Fitting an antibody to a DUF4224 domain-containing protein

This site poses a problem of mixed chemistry. Acidic and basic side chains lie among hydrophobic ones and exposed backbone, across helices, strands and loops. A binder has to cover the oily patches while leaving charged and polar groups with a partner or access to water.

The target was a DUF4224 domain-containing protein, possibly a single domain of it: MTQYLSRNELCELTGTPRRARQISWLTEQGWPFVVTVQGQIRVARAYHDKRLGISEHGTGRATRADVPLNLDAA

The starting binder was an antibody Fv with heavy and light chains: VH: EVQLVESGGDLVKPGGSLKLSCAASRFTFSYFTMSWVRQTPDKRLEWVATIMNNGDTSYYPDSVKGRFTISRDNAKNTLYLQMSSLRSEDTAMYYCARGLYGALGYWGQGTSVTVSS VL: DVVMTQTPLSLPVSLGDQASISCRSSQSVLDDYGDNYLHWYLQKPGQSPKVLMYKASSRASGVSDRFSGSGSGTDFTLKISRVEAEDLGVYFCSQNQEMRYTFGAGTKLELK

This is the structural model for those sequences.
Amino acid sequence: MTQYLSRNELCELTGTPRRARQISWLTEQGWPFVVTVQGQIRVARAYHDKRLGISEHGTGRATRADVPLNLDAA
Amino acid sequence: EVQLVESGGDLVKPGGSLKLSCAASRFTFSYFTMSWVRQTPDKRLEWVATIMNNGDTSYYPDSVKGRFTISRDNAKNTLYLQMSSLRSEDTAMYYCARGLYGALGYWGQGTSVTVSS
Amino acid sequence: DVVMTQTPLSLPVSLGDQASISCRSSQSVLDDYGDNYLHWYLQKPGQSPKVLMYKASSRASGVSDRFSGSGSGTDFTLKISRVEAEDLGVYFCSQNQEMRYTFGAGTKLELK
Repeated sequence: MTQYLSRNELCELTGTPRRARQISWLTEQGWPFVVTVQGQIRVARAYHDKRLGISEHGTGRATRADVPLNLDAA
Repeated sequence: EVQLVESGGDLVKPGGSLKLSCAASRFTFSYFTMSWVRQTPDKRLEWVATIMNNGDTSYYPDSVKGRFTISRDNAKNTLYLQMSSLRSEDTAMYYCARGLYGALGYWGQGTSVTVSS
Repeated sequence: DVVMTQTPLSLPVSLGDQASISCRSSQSVLDDYGDNYLHWYLQKPGQSPKVLMYKASSRASGVSDRFSGSGSGTDFTLKISRVEAEDLGVYFCSQNQEMRYTFGAGTKLELK
């Protein structure tokens, strides 16, 4: 699994395919993100999964539910 | 565990209408994209509709566009599929599915729709 | 529409065999974020489909490490290192680029 959300996952999270509306939504909802020089929106997968209560992909060993998401974003 | 329970499948005549429901529980329904996928009698899977988490945007294949409407009620944790102008080729098992990681991460048990004279 | 072609359509095996299932898309499912929108599902007899692999190679929660997925762009492979009885059923690949889903016809994994 990549460490950032894909284009489709950003669409699913924000409810819109529009980049400017995605940025607005992330800002208003307090989601940490950056925008690359190519214009790609980067939201950390670990932060997303923790905030939404998701533990659905295999990472080898289950982690505790309280793992800090910001340590996984780098 | 995510739970999705479909209902409302029936035997209907061509040209008829039917509304399917999917009751969602054990997750925060309003966070997730929801979809309908059908399995035809030859066991092929066909995507039918997707609705975004907030309900504002929906997607359909051409085969059902204009005849089917997906909707959701986030206060009731319920997904719907309104089907009209039904045809024999709409005969299928209809599954409710929750989006995850760009895929259909969880599926219900299905509800059966038969369109026959 | 993106056409998904699975081979083989039927795969008879003995328990303990290695198994390999191919999925090819009519156009690339790789996006500009570097993700392949190719997913694998297993439908066991009498059950609904269940997600097996996300984005070509990421196992869903609870899926054995006997399953591995590979490929990029248009050509993808699902491998099972040692087939067990609970692996029997129909495997589907799918893509959903542009929020539009299409599925392969399925590969039935069955005992010889």

All structures and binding effects here were computed, and none was measured experimentally. Numbering is sequential along each chain rather than by an antibody scheme. Each variant carried one swap and was compared with the reference, the best design up to that point.

Heavy L100E was predicted to be severely damaging. The leucine, in CDR-H3, had packed against target I54, and with glutamate the complex could not be placed reliably. A carboxylate is costly to bury against a hydrophobic side chain, which probably explains the loss.

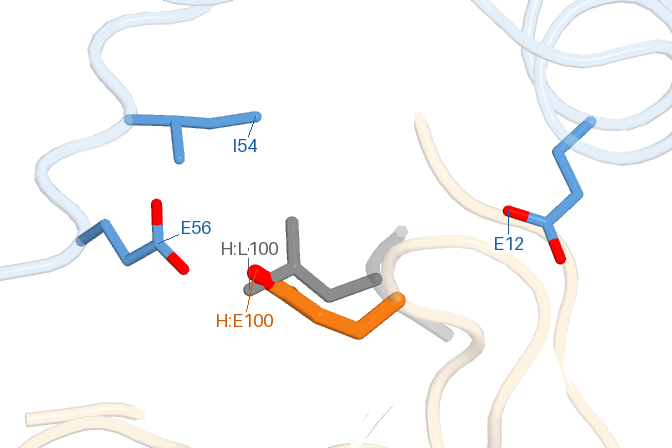
Heavy L100E near target E12, I54 and E56, with the old side chain gray, the new one orange and target residues blue. These views use one predicted model apiece and draw its polar contacts as dashes; a bond that most other predictions lack is treated as absent in the text.

Heavy N54H, in CDR-H2, scored about level with the reference. The asparagine had only grazed target T14 and G15, whereas histidine packed on target W25 and hydrogen-bonded to it. The new contacts brought no clear benefit, and the swap was left out.

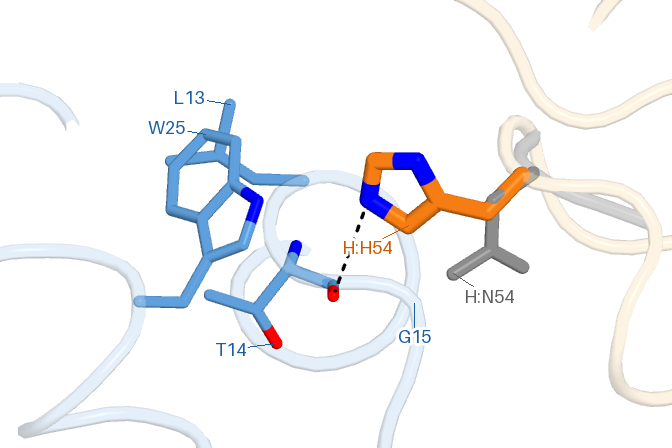
Heavy N54H beside target L13, T14, G15 and W25.

For heavy T57I, the predicted effect was strongly positive. Threonine at this CDR-H2 position had scarcely reached target G15, while isoleucine packed against target T16. Replacing a hydroxyl with a larger hydrocarbon branch plausibly turned a loose edge into a snug nonpolar contact. This variant became the reference.

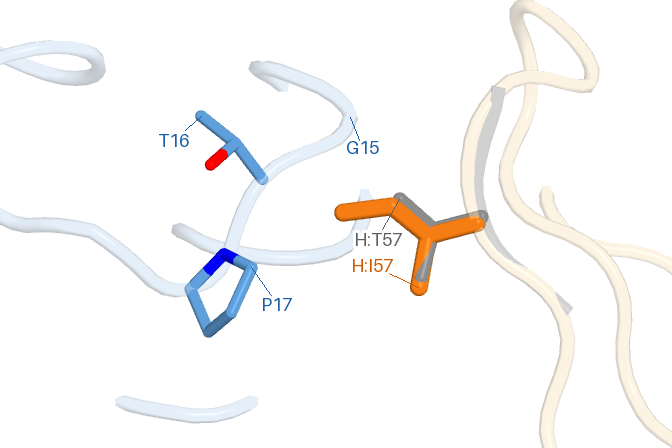
Heavy T57I beside target G15, T16 and P17.

Heavy M52F scored far below the new reference. The CDR-H2 methionine had rested on target G15, and phenylalanine left no dependable binding arrangement. Glycine lets a partner come close to the backbone, and a rigid ring may not fit where a flexible chain did. Methionine stayed.

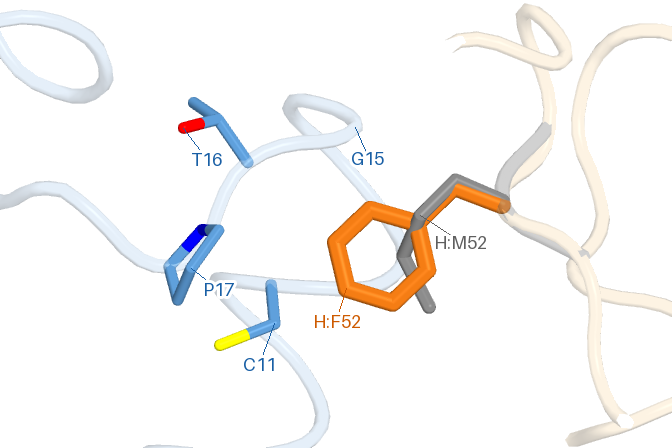
Heavy M52F laid onto the earlier design's pose, near target C11, G15, T16 and P17.

The calculation disfavored light A60S, in CDR-L2. Alanine and serine both merely brushed target E56. Elsewhere, light S58 lost its hold on target M1 and heavy T33 left target E12, while light S61 gained a backbone hydrogen bond to target E56 and heavy Y101 met target E9. Those mixed changes offered no clear explanation, and alanine was kept.

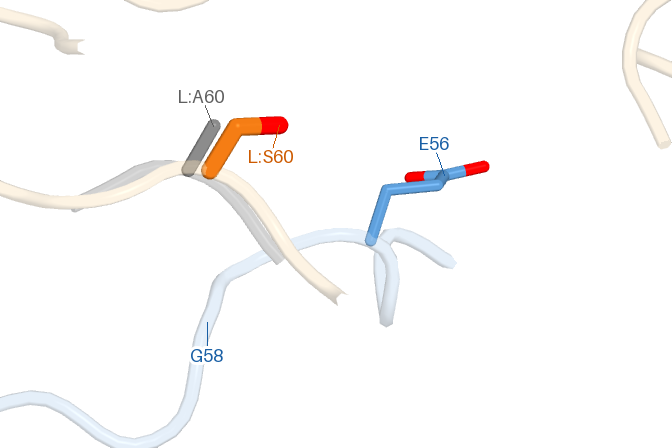
Light A60S near target E56 and G58.

Light Y33W was expected to hurt badly. This CDR-L1 tyrosine had packed among target S6, R7, L10 and Q40 and hydrogen-bonded to the backbone of target I41. With tryptophan, the predicted arrangement became uncertain. The larger ring lacks the hydroxyl, so crowding, the lost bond or both may have been responsible. Tyrosine remained.

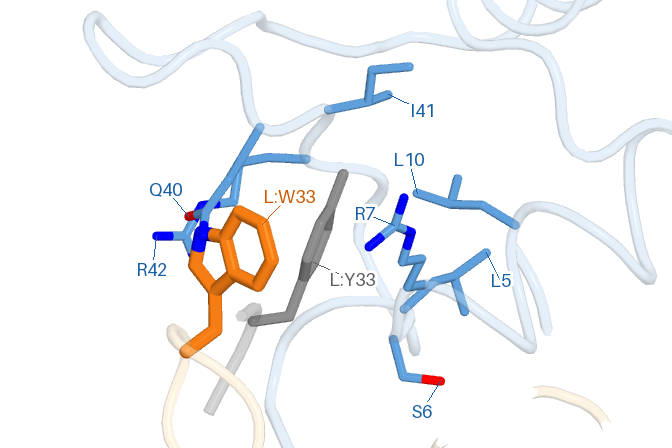
Light Y33W laid onto the earlier design's pose, among target L5, S6, R7, L10, Q40, I41 and R42.

Heavy G99S was predicted to be advantageous. The CDR-H3 glycine had made no consistent contact, and serine just reached target E12, while light S61 lost contact with target H57. So faint a touch explains little, although replacing glycine may have steadied the loop. The serine joined heavy I57 in the reference.

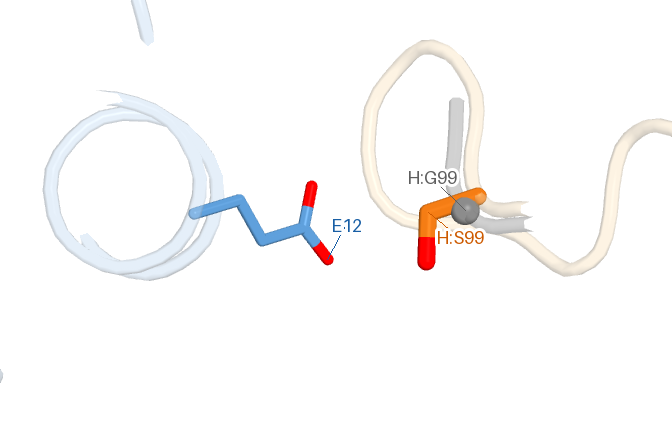
Heavy G99S beside target E12.

Light Y37E, in CDR-L1, scored above the reference. Tyrosine had packed on target S6 and N8 and hydrogen-bonded to the backbone of R7 and N8. Glutamate kept the N8 packing and hydrogen-bonded to S6. Elsewhere, heavy Y101 gained packing on target E9, light Y33 left target S6, and light K55 no longer sat close to the like charge of target R45. A smaller polar side chain may suit this spot at the start of a helix. The swap was carried forward.

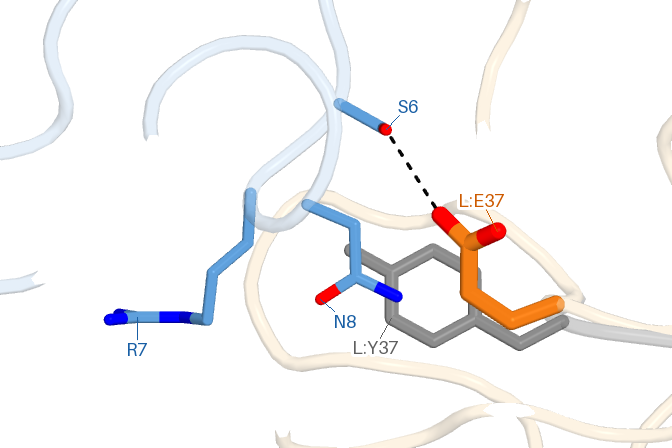
Light Y37E beside target S6, R7 and N8.

Light M99S was predicted to be tolerated, with no clear gain. The CDR-L3 methionine had packed on target N8, which serine hardly reached. New hydrogen bonds, from light E37 to target N8 and from the heavy G102 backbone to target E12, may have offset the lost packing. The reference was unchanged.

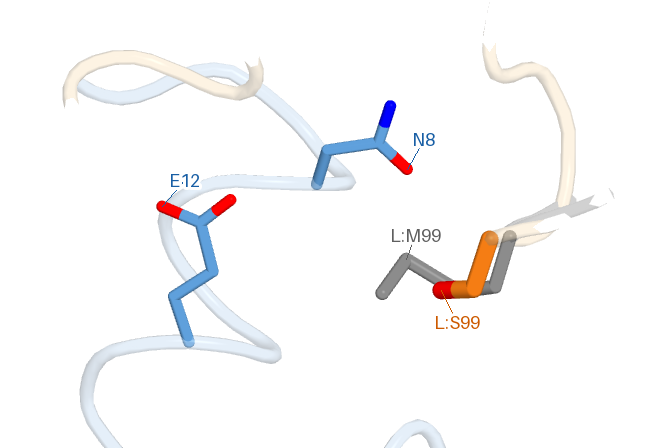
Light M99S near target N8 and E12.

The predicted effect of light D31Y was negative. The CDR-L1 aspartate had skimmed target S6 and R7. Tyrosine packed on R7, but the binder shifted: light Y33 lost its packing on target R7 and L10, and light D32 lost its backbone hydrogen bond to target Q40. Light D35 gained contacts with target M1 and T2, apparently too little compensation for disturbing the loop. The swap was dropped.

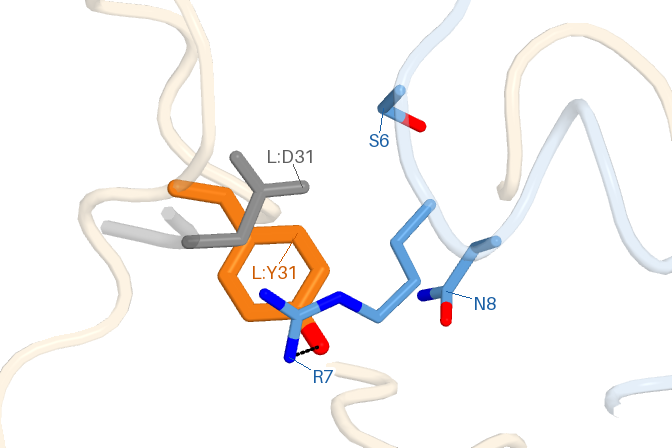
Light D31Y near target S6, R7 and N8, with the old binder laid onto the new pose.

Heavy N53F made little difference to the calculation. The CDR-H2 asparagine had hydrogen-bonded to the backbone of target E12 and L13. Phenylalanine instead packed on target T14, G15 and W25, and heavy Y101 lost contact with target E9. Nonpolar packing seemed to replace the hydrogen bonds at about equal value, so asparagine stayed.

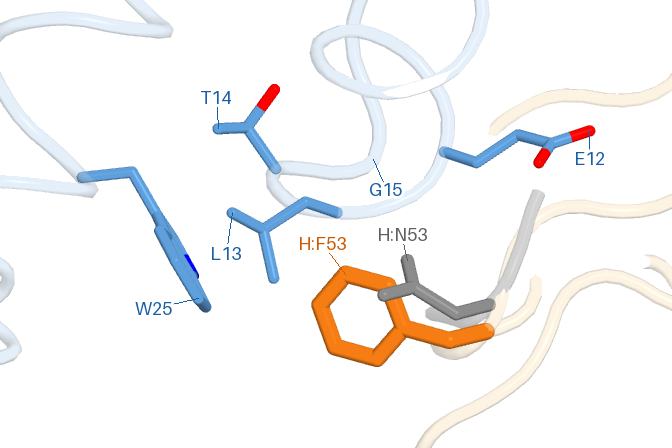
Heavy N53F among target E12, L13, T14, G15 and W25.

Heavy M52L scored much the same as the reference and was not adopted. Leucine preserved methionine's contact with target G15 and added C11, amid gains and losses elsewhere. Together with the phenylalanine result, this suggested room for a medium aliphatic side chain but not an aromatic ring.

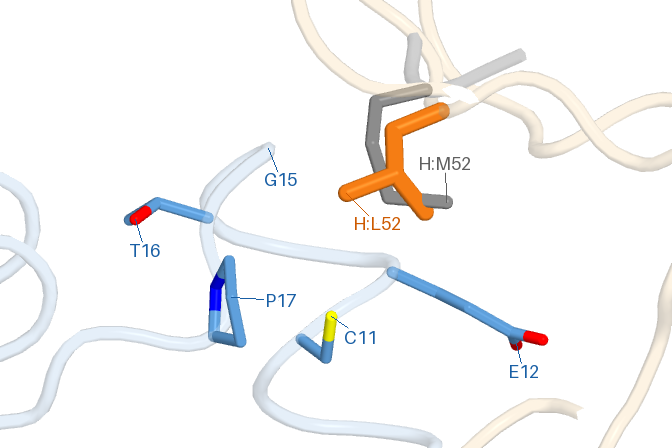
Heavy M52L near target C11, E12, G15, T16 and P17.

Light E37S was predicted to be neutral. Serine gave up glutamate's hydrogen bond to target S6 and only brushed N8. Light K55 also lost its bond to target S6 and again approached target R45, while light N96 and S61 gained hydrogen bonds to target N8 and E56, respectively. Glutamate was retained, but neither its charge nor the separation of light K55 from target R45 appeared essential.

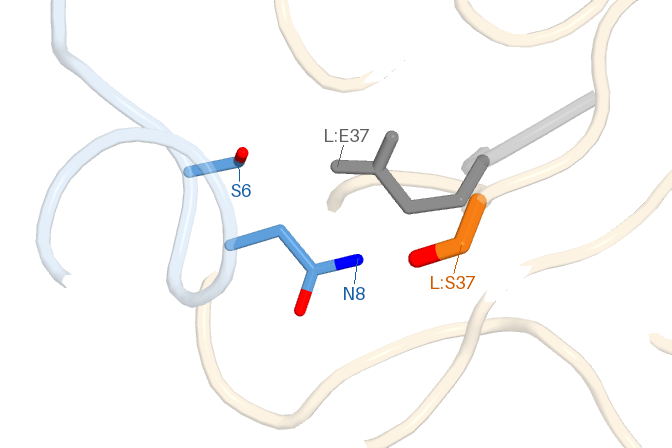
Light E37S beside target S6 and N8.

Heavy F32Y, in CDR-H1, was expected neither to help nor to hurt. Phenylalanine had packed on target I54, whereas tyrosine lay only loosely against target L52 and I54. The added hydroxyl found no hydrogen bond on the target, and phenylalanine was kept.

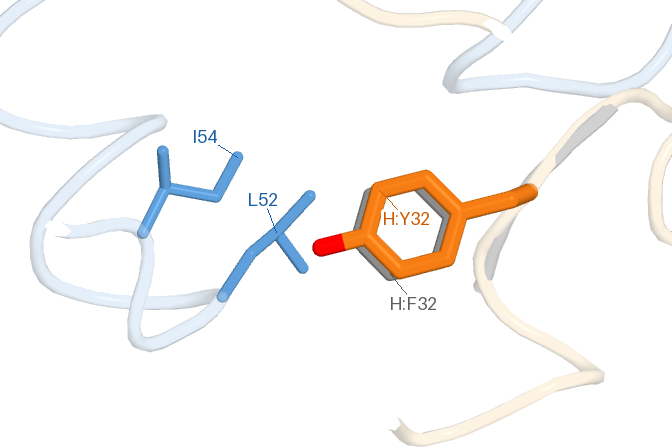
Heavy F32Y near target L52 and I54.

Light E37R was disfavored by the calculation. Arginine lost the hydrogen bond to target S6 and made only glancing contact with R7 and N8. Light K55 also lost its bond to target S6, though light Y54 gained contacts with target E56, among other changes. Since serine was tolerated, the likely problem was a long, positive side chain beside target R7. Glutamate stayed.

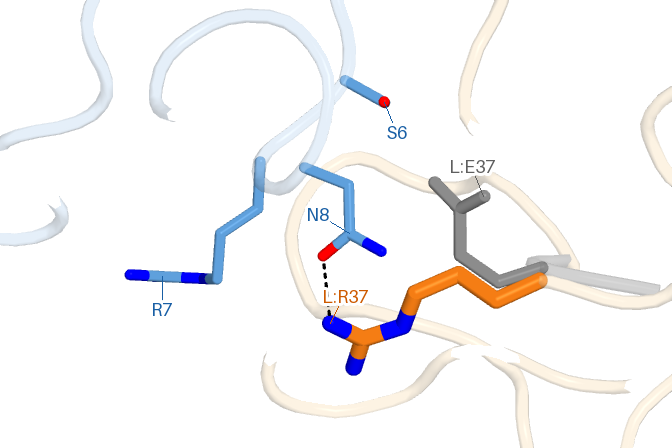
Light E37R beside target S6, R7 and N8.

The best design combined heavy T57I, heavy G99S and light Y37E. It scored far above the start, with a confidently predicted interface: VH: EVQLVESGGDLVKPGGSLKLSCAASRFTFSYFTMSWVRQTPDKRLEWVATIMNNGDISYYPDSVKGRFTISRDNAKNTLYLQMSSLRSEDTAMYYCARSLYGALGYWGQGTSVTVSS VL: DVVMTQTPLSLPVSLGDQASISCRSSQSVLDDYGDNELHWYLQKPGQSPKVLMYKASSRASGVSDRFSGSGSGTDFTLKISRVEAEDLGVYFCSQNQEMRYTFGAGTKLELK

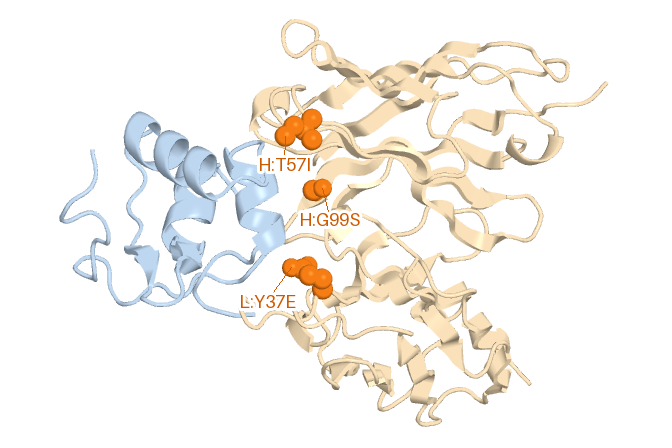
The final complex, with the target pale blue, the binder pale orange and the side chains that differ from the start as orange spheres.

For this target, the predictions favor hydrophobic contacts within a polar network. On the heavy chain, they favor leucine at 100 against target I54, isoleucine at 57 against target T16, methionine or leucine at 52 over target G15, and serine over glycine at 99. On the light chain, they favor tyrosine at 33, reaching the target I41 backbone, and glutamate or serine at 37 near target S6 and N8.

The modelled interface also rests on heavy Y101 bonding to target D49 and on salt bridges from light D32 to target R7 and light K55 to target E9, though these positions were never varied. Heavy 32, 53 and 54 and light 99 accepted the alternatives tried. The predictions argue against an acid at heavy 100, an aromatic ring at heavy 52 or light 31, a larger ring at light 33, arginine at light 37 and serine at light 60.